Engineer: This site on the chemotaxis protein CheW mixes greasy side chains with charged ones and exposed backbone, so a binder has to cover the first without stranding the polar groups. Our binder is a 64-residue miniprotein with two helices.

The target is MSTDAENQYVAFKLGNEEYGVKILSVQEIYSLPVLTRIPNTPPFIKGVINLRGDVIPIIDLRTKFNMEHQETGKNSVIIVAKTGAEEKNLKTIGMVVDTVSDVLTFSRDNIQDMPEFSSGINTRYIEKMGKIGDRLVILLNLEKLLSLEELTQIDSISRK

The starting binder is SEEDVEIVFRHLQRKFRALMEAIENAGEGGIGIVENKLPIFLRTAEYFPHELKKYIKELEEANQ

Analyst: Every structure here is a computed model, and every gain, loss or neutral effect is an estimate with no measurement behind it. The binder's first helix lies against target K131, D134, L136 and E17. Its second runs from target E68 past I121 and M114 to Q112 and D109. Each mutant is built on and compared with the incumbent, the best design so far.

Engineer: What does L42F+Y47N+K54R do to the binder?

Analyst: Computed binding goes down sharply, and no reliable pose emerges. Binder Y47 spans target Q112, M114, M129, K131 and L136 and hydrogen-bonds to the N110 backbone. A short, polar asparagine could hardly cover that surface. But binder L42, on target I121, and binder K54, bonded to target D109 and N110, change too, so the blame is unresolved.

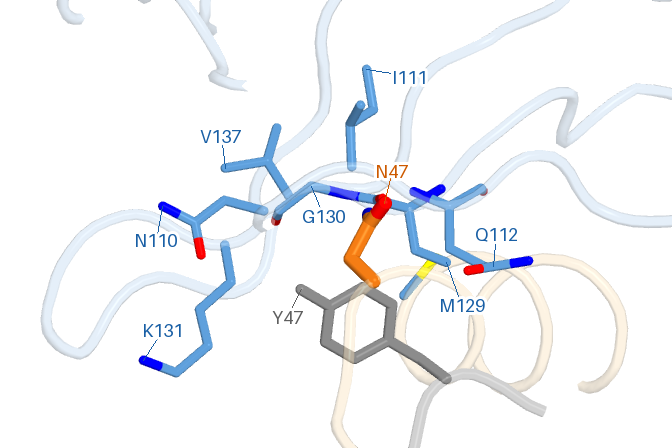
Y47N overlaid on the earlier pose near target N110, Q112, M129 and K131, with the old side chain gray, the new one orange and target residues blue. Dashes in these pictures mark polar contacts in a single prediction; the text goes by what most predictions agree on, which may be fewer bonds.

Engineer: And V8P+I40D+E51M?

Analyst: Predicted affinity falls steeply, again without a trustworthy pose. Binder I40 rests on target E17 and I138, so aspartate would put a negative charge beside another and next to a hydrocarbon. Proline could distort the first helix where V8 meets target K131, a residue that binder E51 only grazes.

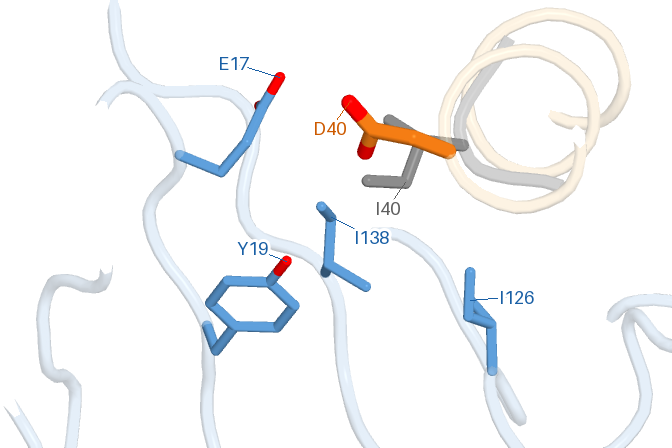
I40D overlaid on the earlier pose, with target E17, Y19, I126 and I138.

Engineer: How does E46Y+H50W fare?

Analyst: It is strongly disfavored by the calculation, which cannot place it with confidence. Binder E46 lies on target M114, while H50 hydrogen-bonds to target Q112 and the D109 backbone. Both become large aromatics one helical turn apart, but the contacts offer no clear explanation.

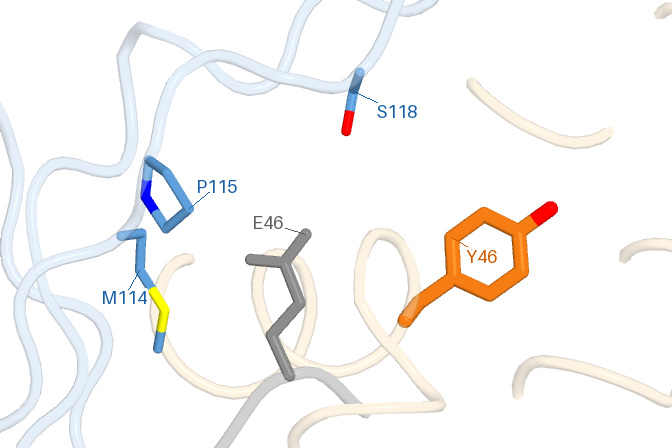
E46Y overlaid on the earlier pose, with target M114, P115 and S118.

Engineer: What about D4M+K37E+E51L?

Analyst: That is a far poorer predicted binder, with no dependable pose. The substitutions remove the acid of binder D4, paired with target K131, and reverse the charge of binder K37, paired with target E68. Lost salt bridges and new repulsion are plausible causes, though E51L cannot be separated from them.

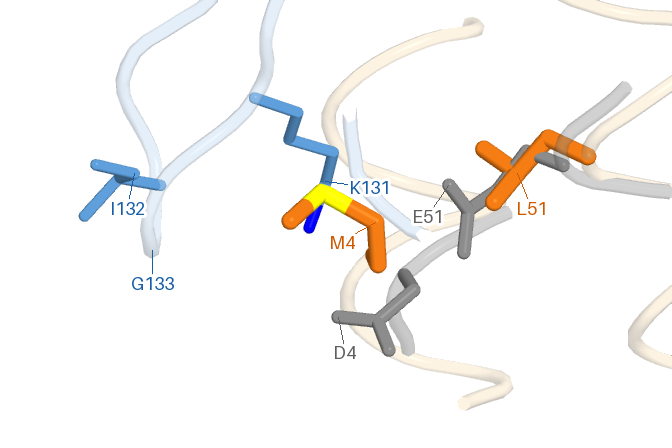
D4M and E51L overlaid on the earlier pose, with target K131, I132 and G133.

Engineer: Suppose we take L38F+Y47F.

Analyst: Computed binding drops a long way, and the pose is uncertain. Phenylalanine at binder 47 keeps the ring but lacks the hydroxyl that presumably reaches the target N110 backbone. Binder L38, against target I121, also grows bulkier. Either could matter, and the starting design remains the incumbent.

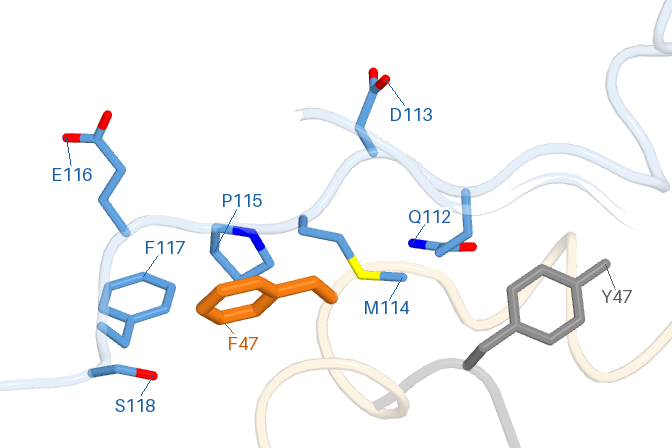
Y47F overlaid on the earlier pose, with target Q112, M114, P115 and F117.

Engineer: What happens with P39M+E46Y?

Analyst: Predicted affinity rises, and this becomes the incumbent. Binder E46 touched only target M114, whereas Y46 also covers Q112 and P115, a largely nonpolar surface suited to a ring. Binder M39 keeps proline's contact with target T123 and may make the helix more regular. Binder E35 gains target I121 and R43 gains F117, while L38 leaves I121 and R43 loses its bond to the P115 backbone. The substitutions share the credit, but E46Y is evidently acceptable in this company.

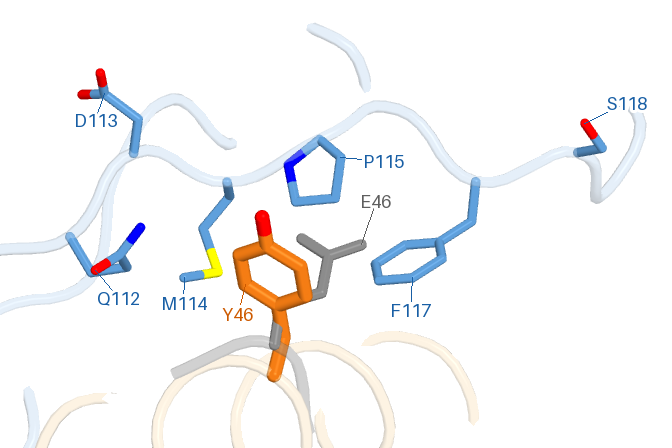
E46Y with target Q112, M114, P115 and F117.

Engineer: From there, what does L42A+R43W+K54E give?

Analyst: A large fall in predicted affinity, with no convincing pose. Binder R43 lies among target M114, F117 and I126 and hydrogen-bonds to T123, and a rigid tryptophan may not fit there. Binder L42, now on target F117, shrinks. Glutamate at binder 54 cannot donate lysine's hydrogen bond to the target D109 backbone.

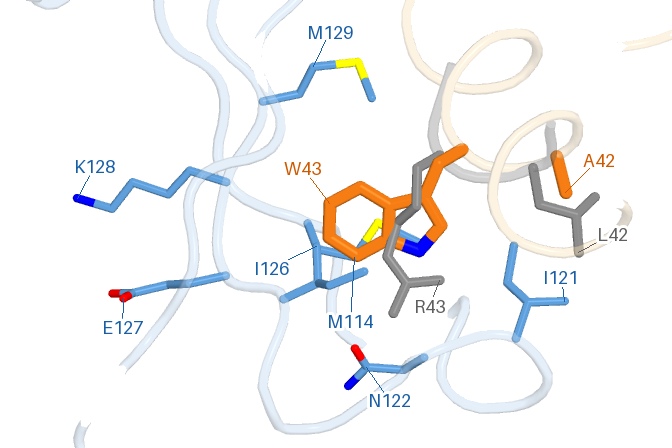
R43W and L42A with target M114, I121, I126 and M129.

Engineer: And D4P+I7F+Y47F?

Analyst: The calculation disfavors it heavily. Binder P4 loses the salt bridge to target K131, and V8 loses that lysine too. Binder F7 adds target R135 and L136 to its contacts, and binder E51 picks up K131, without rescuing the mutant. F47 keeps the tyrosine's packing partners, so a disturbed first helix is a reasonable suspect, although the missing hydroxyl is not cleared.

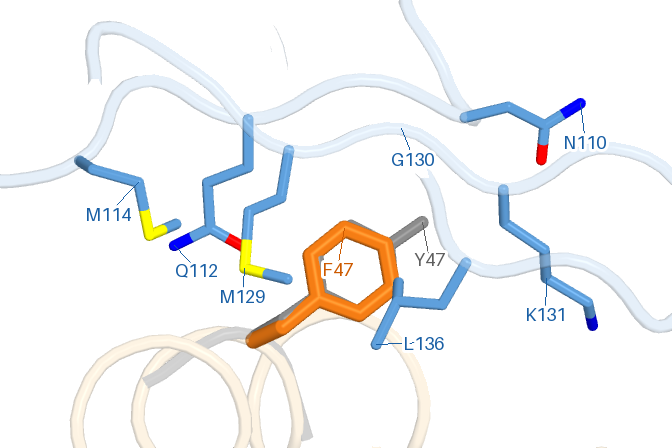
Y47F with target Q112, M129, K131 and L136.

Engineer: How about E35L+H50I+I56L?

Analyst: Computed binding goes down a great deal. Binder I50 still touches target Q112 but cannot make histidine's hydrogen bonds to it or to the D109 backbone, which may leave polar groups unsatisfied. Binder L35 loses steady contact with target I121, and position 56 has no lasting target contact in either form.

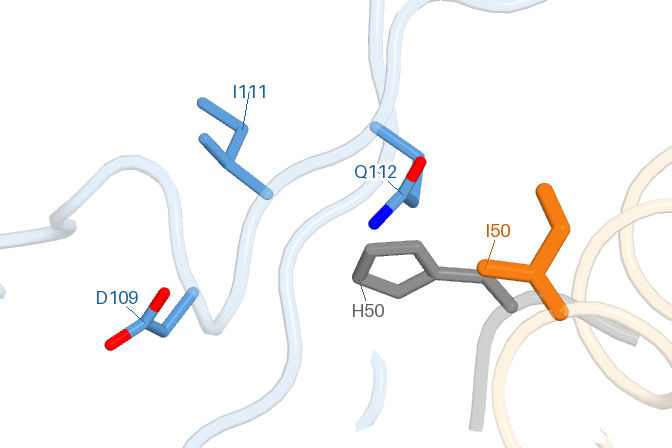
H50I with target D109, I111 and Q112.

Engineer: What does E35L+P49M do?

Analyst: It is a better predicted binder and takes over as incumbent. Here binder L35 stays on target I121, a more natural partner for leucine than for glutamate. Position 49 stays clear of the target, so any benefit there is probably indirect, perhaps from removing a helix proline. Binder R43 regains the target P115 backbone and reaches M129, and Y47 regains M114. Since E35L is in both mutants, the previous loss more likely involves H50I or I56L.

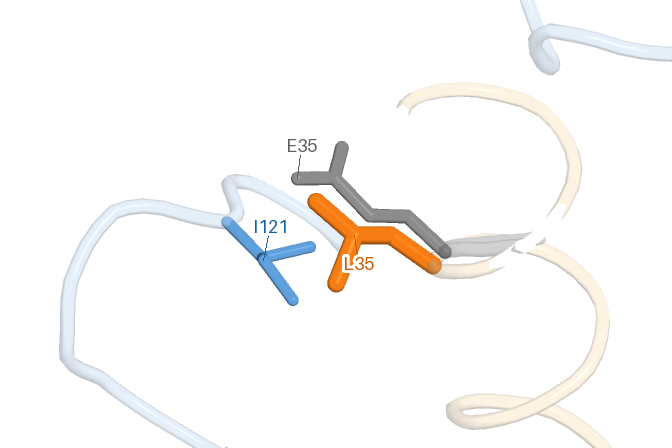
E35L with target I121.

Engineer: What comes of V8W+T44Y?

Analyst: Predicted affinity falls markedly. Binder W8 extends from target K131 to D134 and L136, and Y44 keeps threonine's contact with L136. However, binder I7 loses target K131 and D134, and D4 no longer packs against K131. The added bulk may be levering the first helix away.

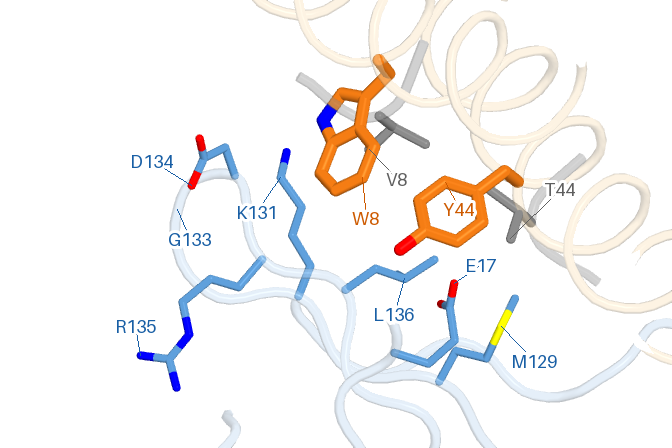
V8W and T44Y with target K131, D134, R135 and L136.

Engineer: And E6R+R43L+H50W?

Analyst: Computed binding goes up, making this the incumbent. Binder L43 gives up arginine's hydrogen bonds to target P115 and T123 and its contact with M129, but keeps M114, F117 and I126, a greasy cluster that it can cover without burying a charge. Binder H50 by now only rested on target Q112, while W50 spreads over N110, I111 and Q112 and hydrogen-bonds to Q112. Binder L38 and M39 gain target I121 as L35 leaves it, and position 6 makes no steady contact. No substitution is isolated. Notably, Y46 and W50 now coexist, though they fare badly together in the starting design, so context seems to matter.

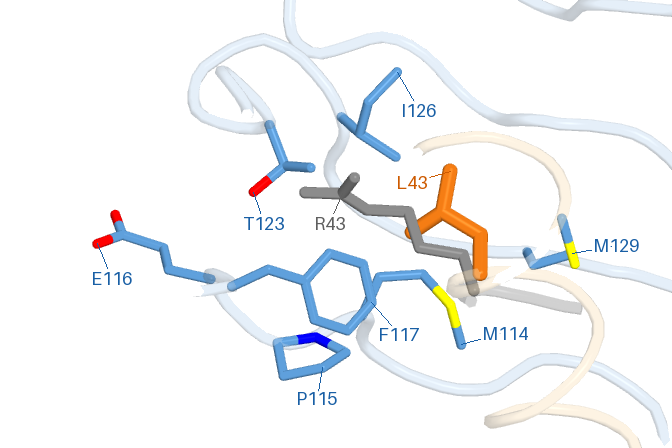
R43L with target M114, F117, T123 and I126.

Engineer: What is the effect of L42F+Y47V?

Analyst: It is disfavored by the calculation. Binder V47 holds only target M129, losing the N110 backbone bond and the packing from Q112 across to L136. Binder W50 also slips off target N110 and I111. F42 adds target I121 to F117, but that apparently cannot offset the missing tyrosine.

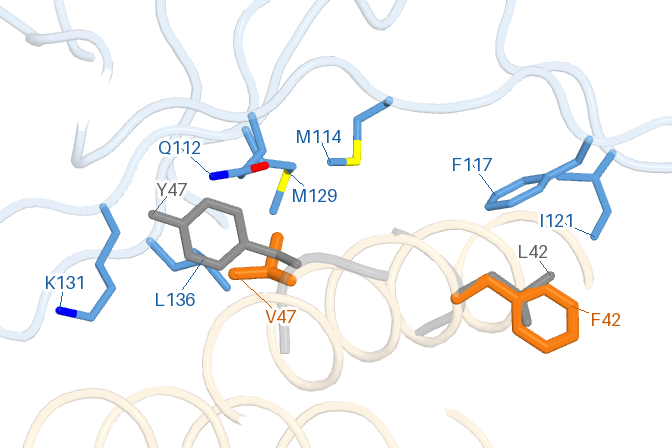
Y47V and L42F with target Q112, F117, I121 and M129.

Engineer: How does I7L+L43I compare?

Analyst: Predicted affinity is essentially unchanged, so the incumbent stays. Binder L7 meets target K131 and D134 as isoleucine did. I43 keeps the greasy cluster and adds target M129 and I138, while binder T44 loses L136. Both sites seem to accept either isomer.

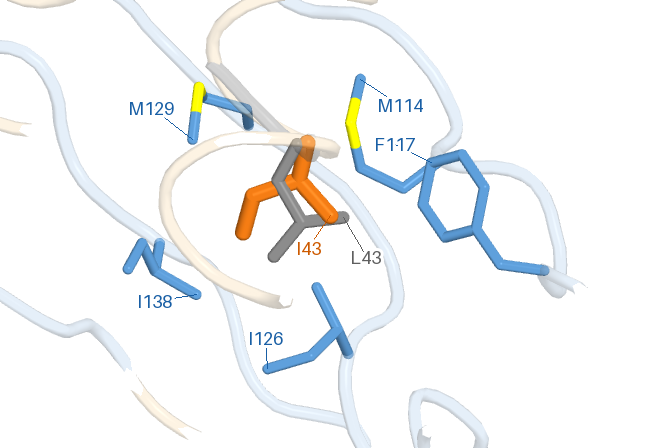
L43I with target M114, F117, I126, M129 and I138.

Engineer: And L42A+Y46F?

Analyst: Computed binding holds about level, and neither substitution is kept. Binder A42 still touches target F117, and F46 still covers M114 and P115. That suggests the ring matters more than the hydroxyl at 46. It also points toward R43W or K54E in the earlier L42A mutant, although the background differs.

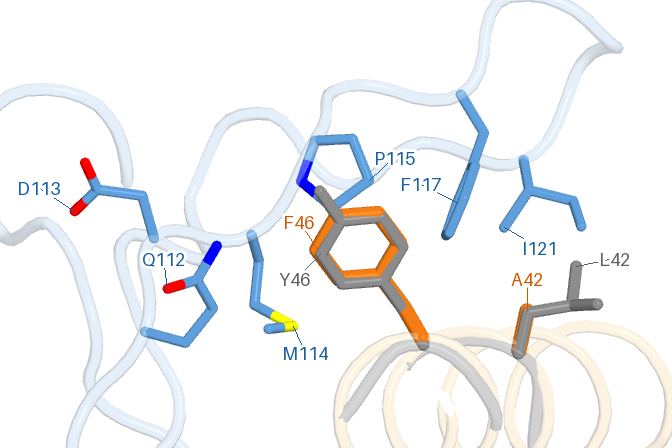
Y46F and L42A with target M114, P115, F117 and I121.

Engineer: What about I7S+I33V?

Analyst: The calculation finds little difference, and the incumbent stands. Binder S7 trades packing on target K131 and D134 for a hydrogen bond to D134, and binder R10 gains a salt bridge to that aspartate. V33 keeps the contact with target E68. Polar contacts can apparently replace packing at this edge.

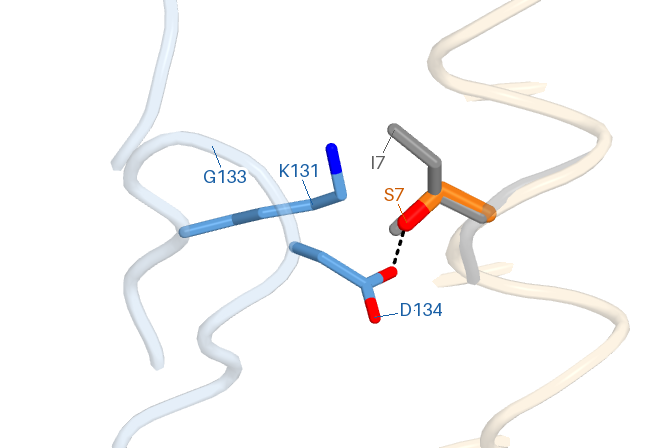
I7S with target K131, G133 and D134.

Engineer: What does I33K+I40H+Y47P give?

Analyst: A much poorer predicted binder, with no credible pose. Proline at binder 47 removes the broad aromatic contact and may kink the helix. Binder I40, on target E17, and I33, on target E68, both become polar as well, so their shares are unknown.

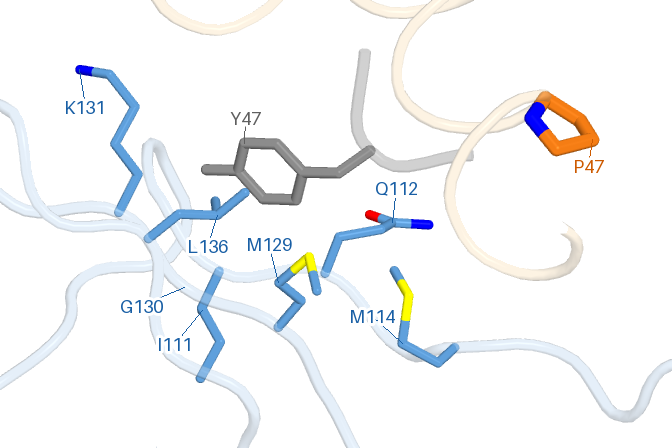
Y47P overlaid on the earlier pose, with target Q112, M114, M129, K131 and L136.

Engineer: Which design is best overall?

Analyst: The incumbent carrying E6R+E35L+P39M+R43L+E46Y+P49M+H50W. It is a far better predicted binder than the start, with a confidently modelled interface.

Its sequence is SEEDVRIVFRHLQRKFRALMEAIENAGEGGIGIVLNKLMIFLLTAYYFMWELKKYIKELEEANQ

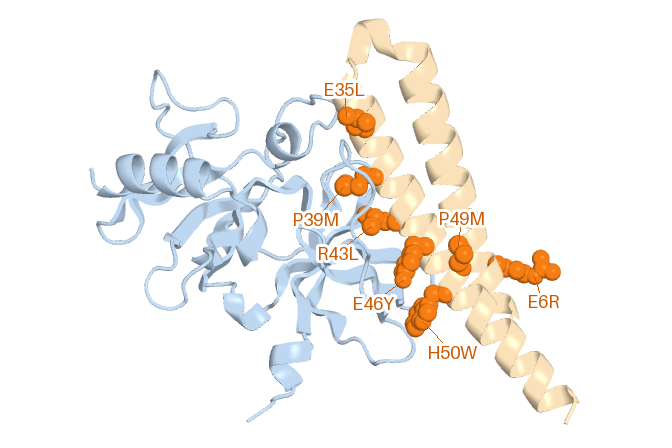
The whole final complex, target pale blue and binder pale orange, with side chains that differ from the start as orange spheres.

Engineer: So what does this target want from a binder?

Analyst: The predictions favor a second helix anchored by tyrosine at binder 47, lying across target Q112, M114, M129, K131 and L136 and bonding to the N110 backbone. Every mutant replacing it does worse, though each has other changes. They favor leucine or isoleucine at binder 43 against target M114, F117 and I126, an aromatic ring at 46 over M114 and P115, and tryptophan at 50 along N110 to Q112. Nonpolar binder residues 38 and 39 cover target I121, while positions 7, 33 and 42 tolerate smaller side chains.

Around that core, the favored designs keep binder D4, K15 and K37 paired with target K131, E17 and E68 respectively, H11 bonded to the D134 backbone and K54 to the D109 backbone. Judging from combined substitutions, the predictions argue against new helix prolines, bulky rings at binder 8 and 44, acids at 37, 40 or 54, and a side chain at 50 that cannot hydrogen-bond.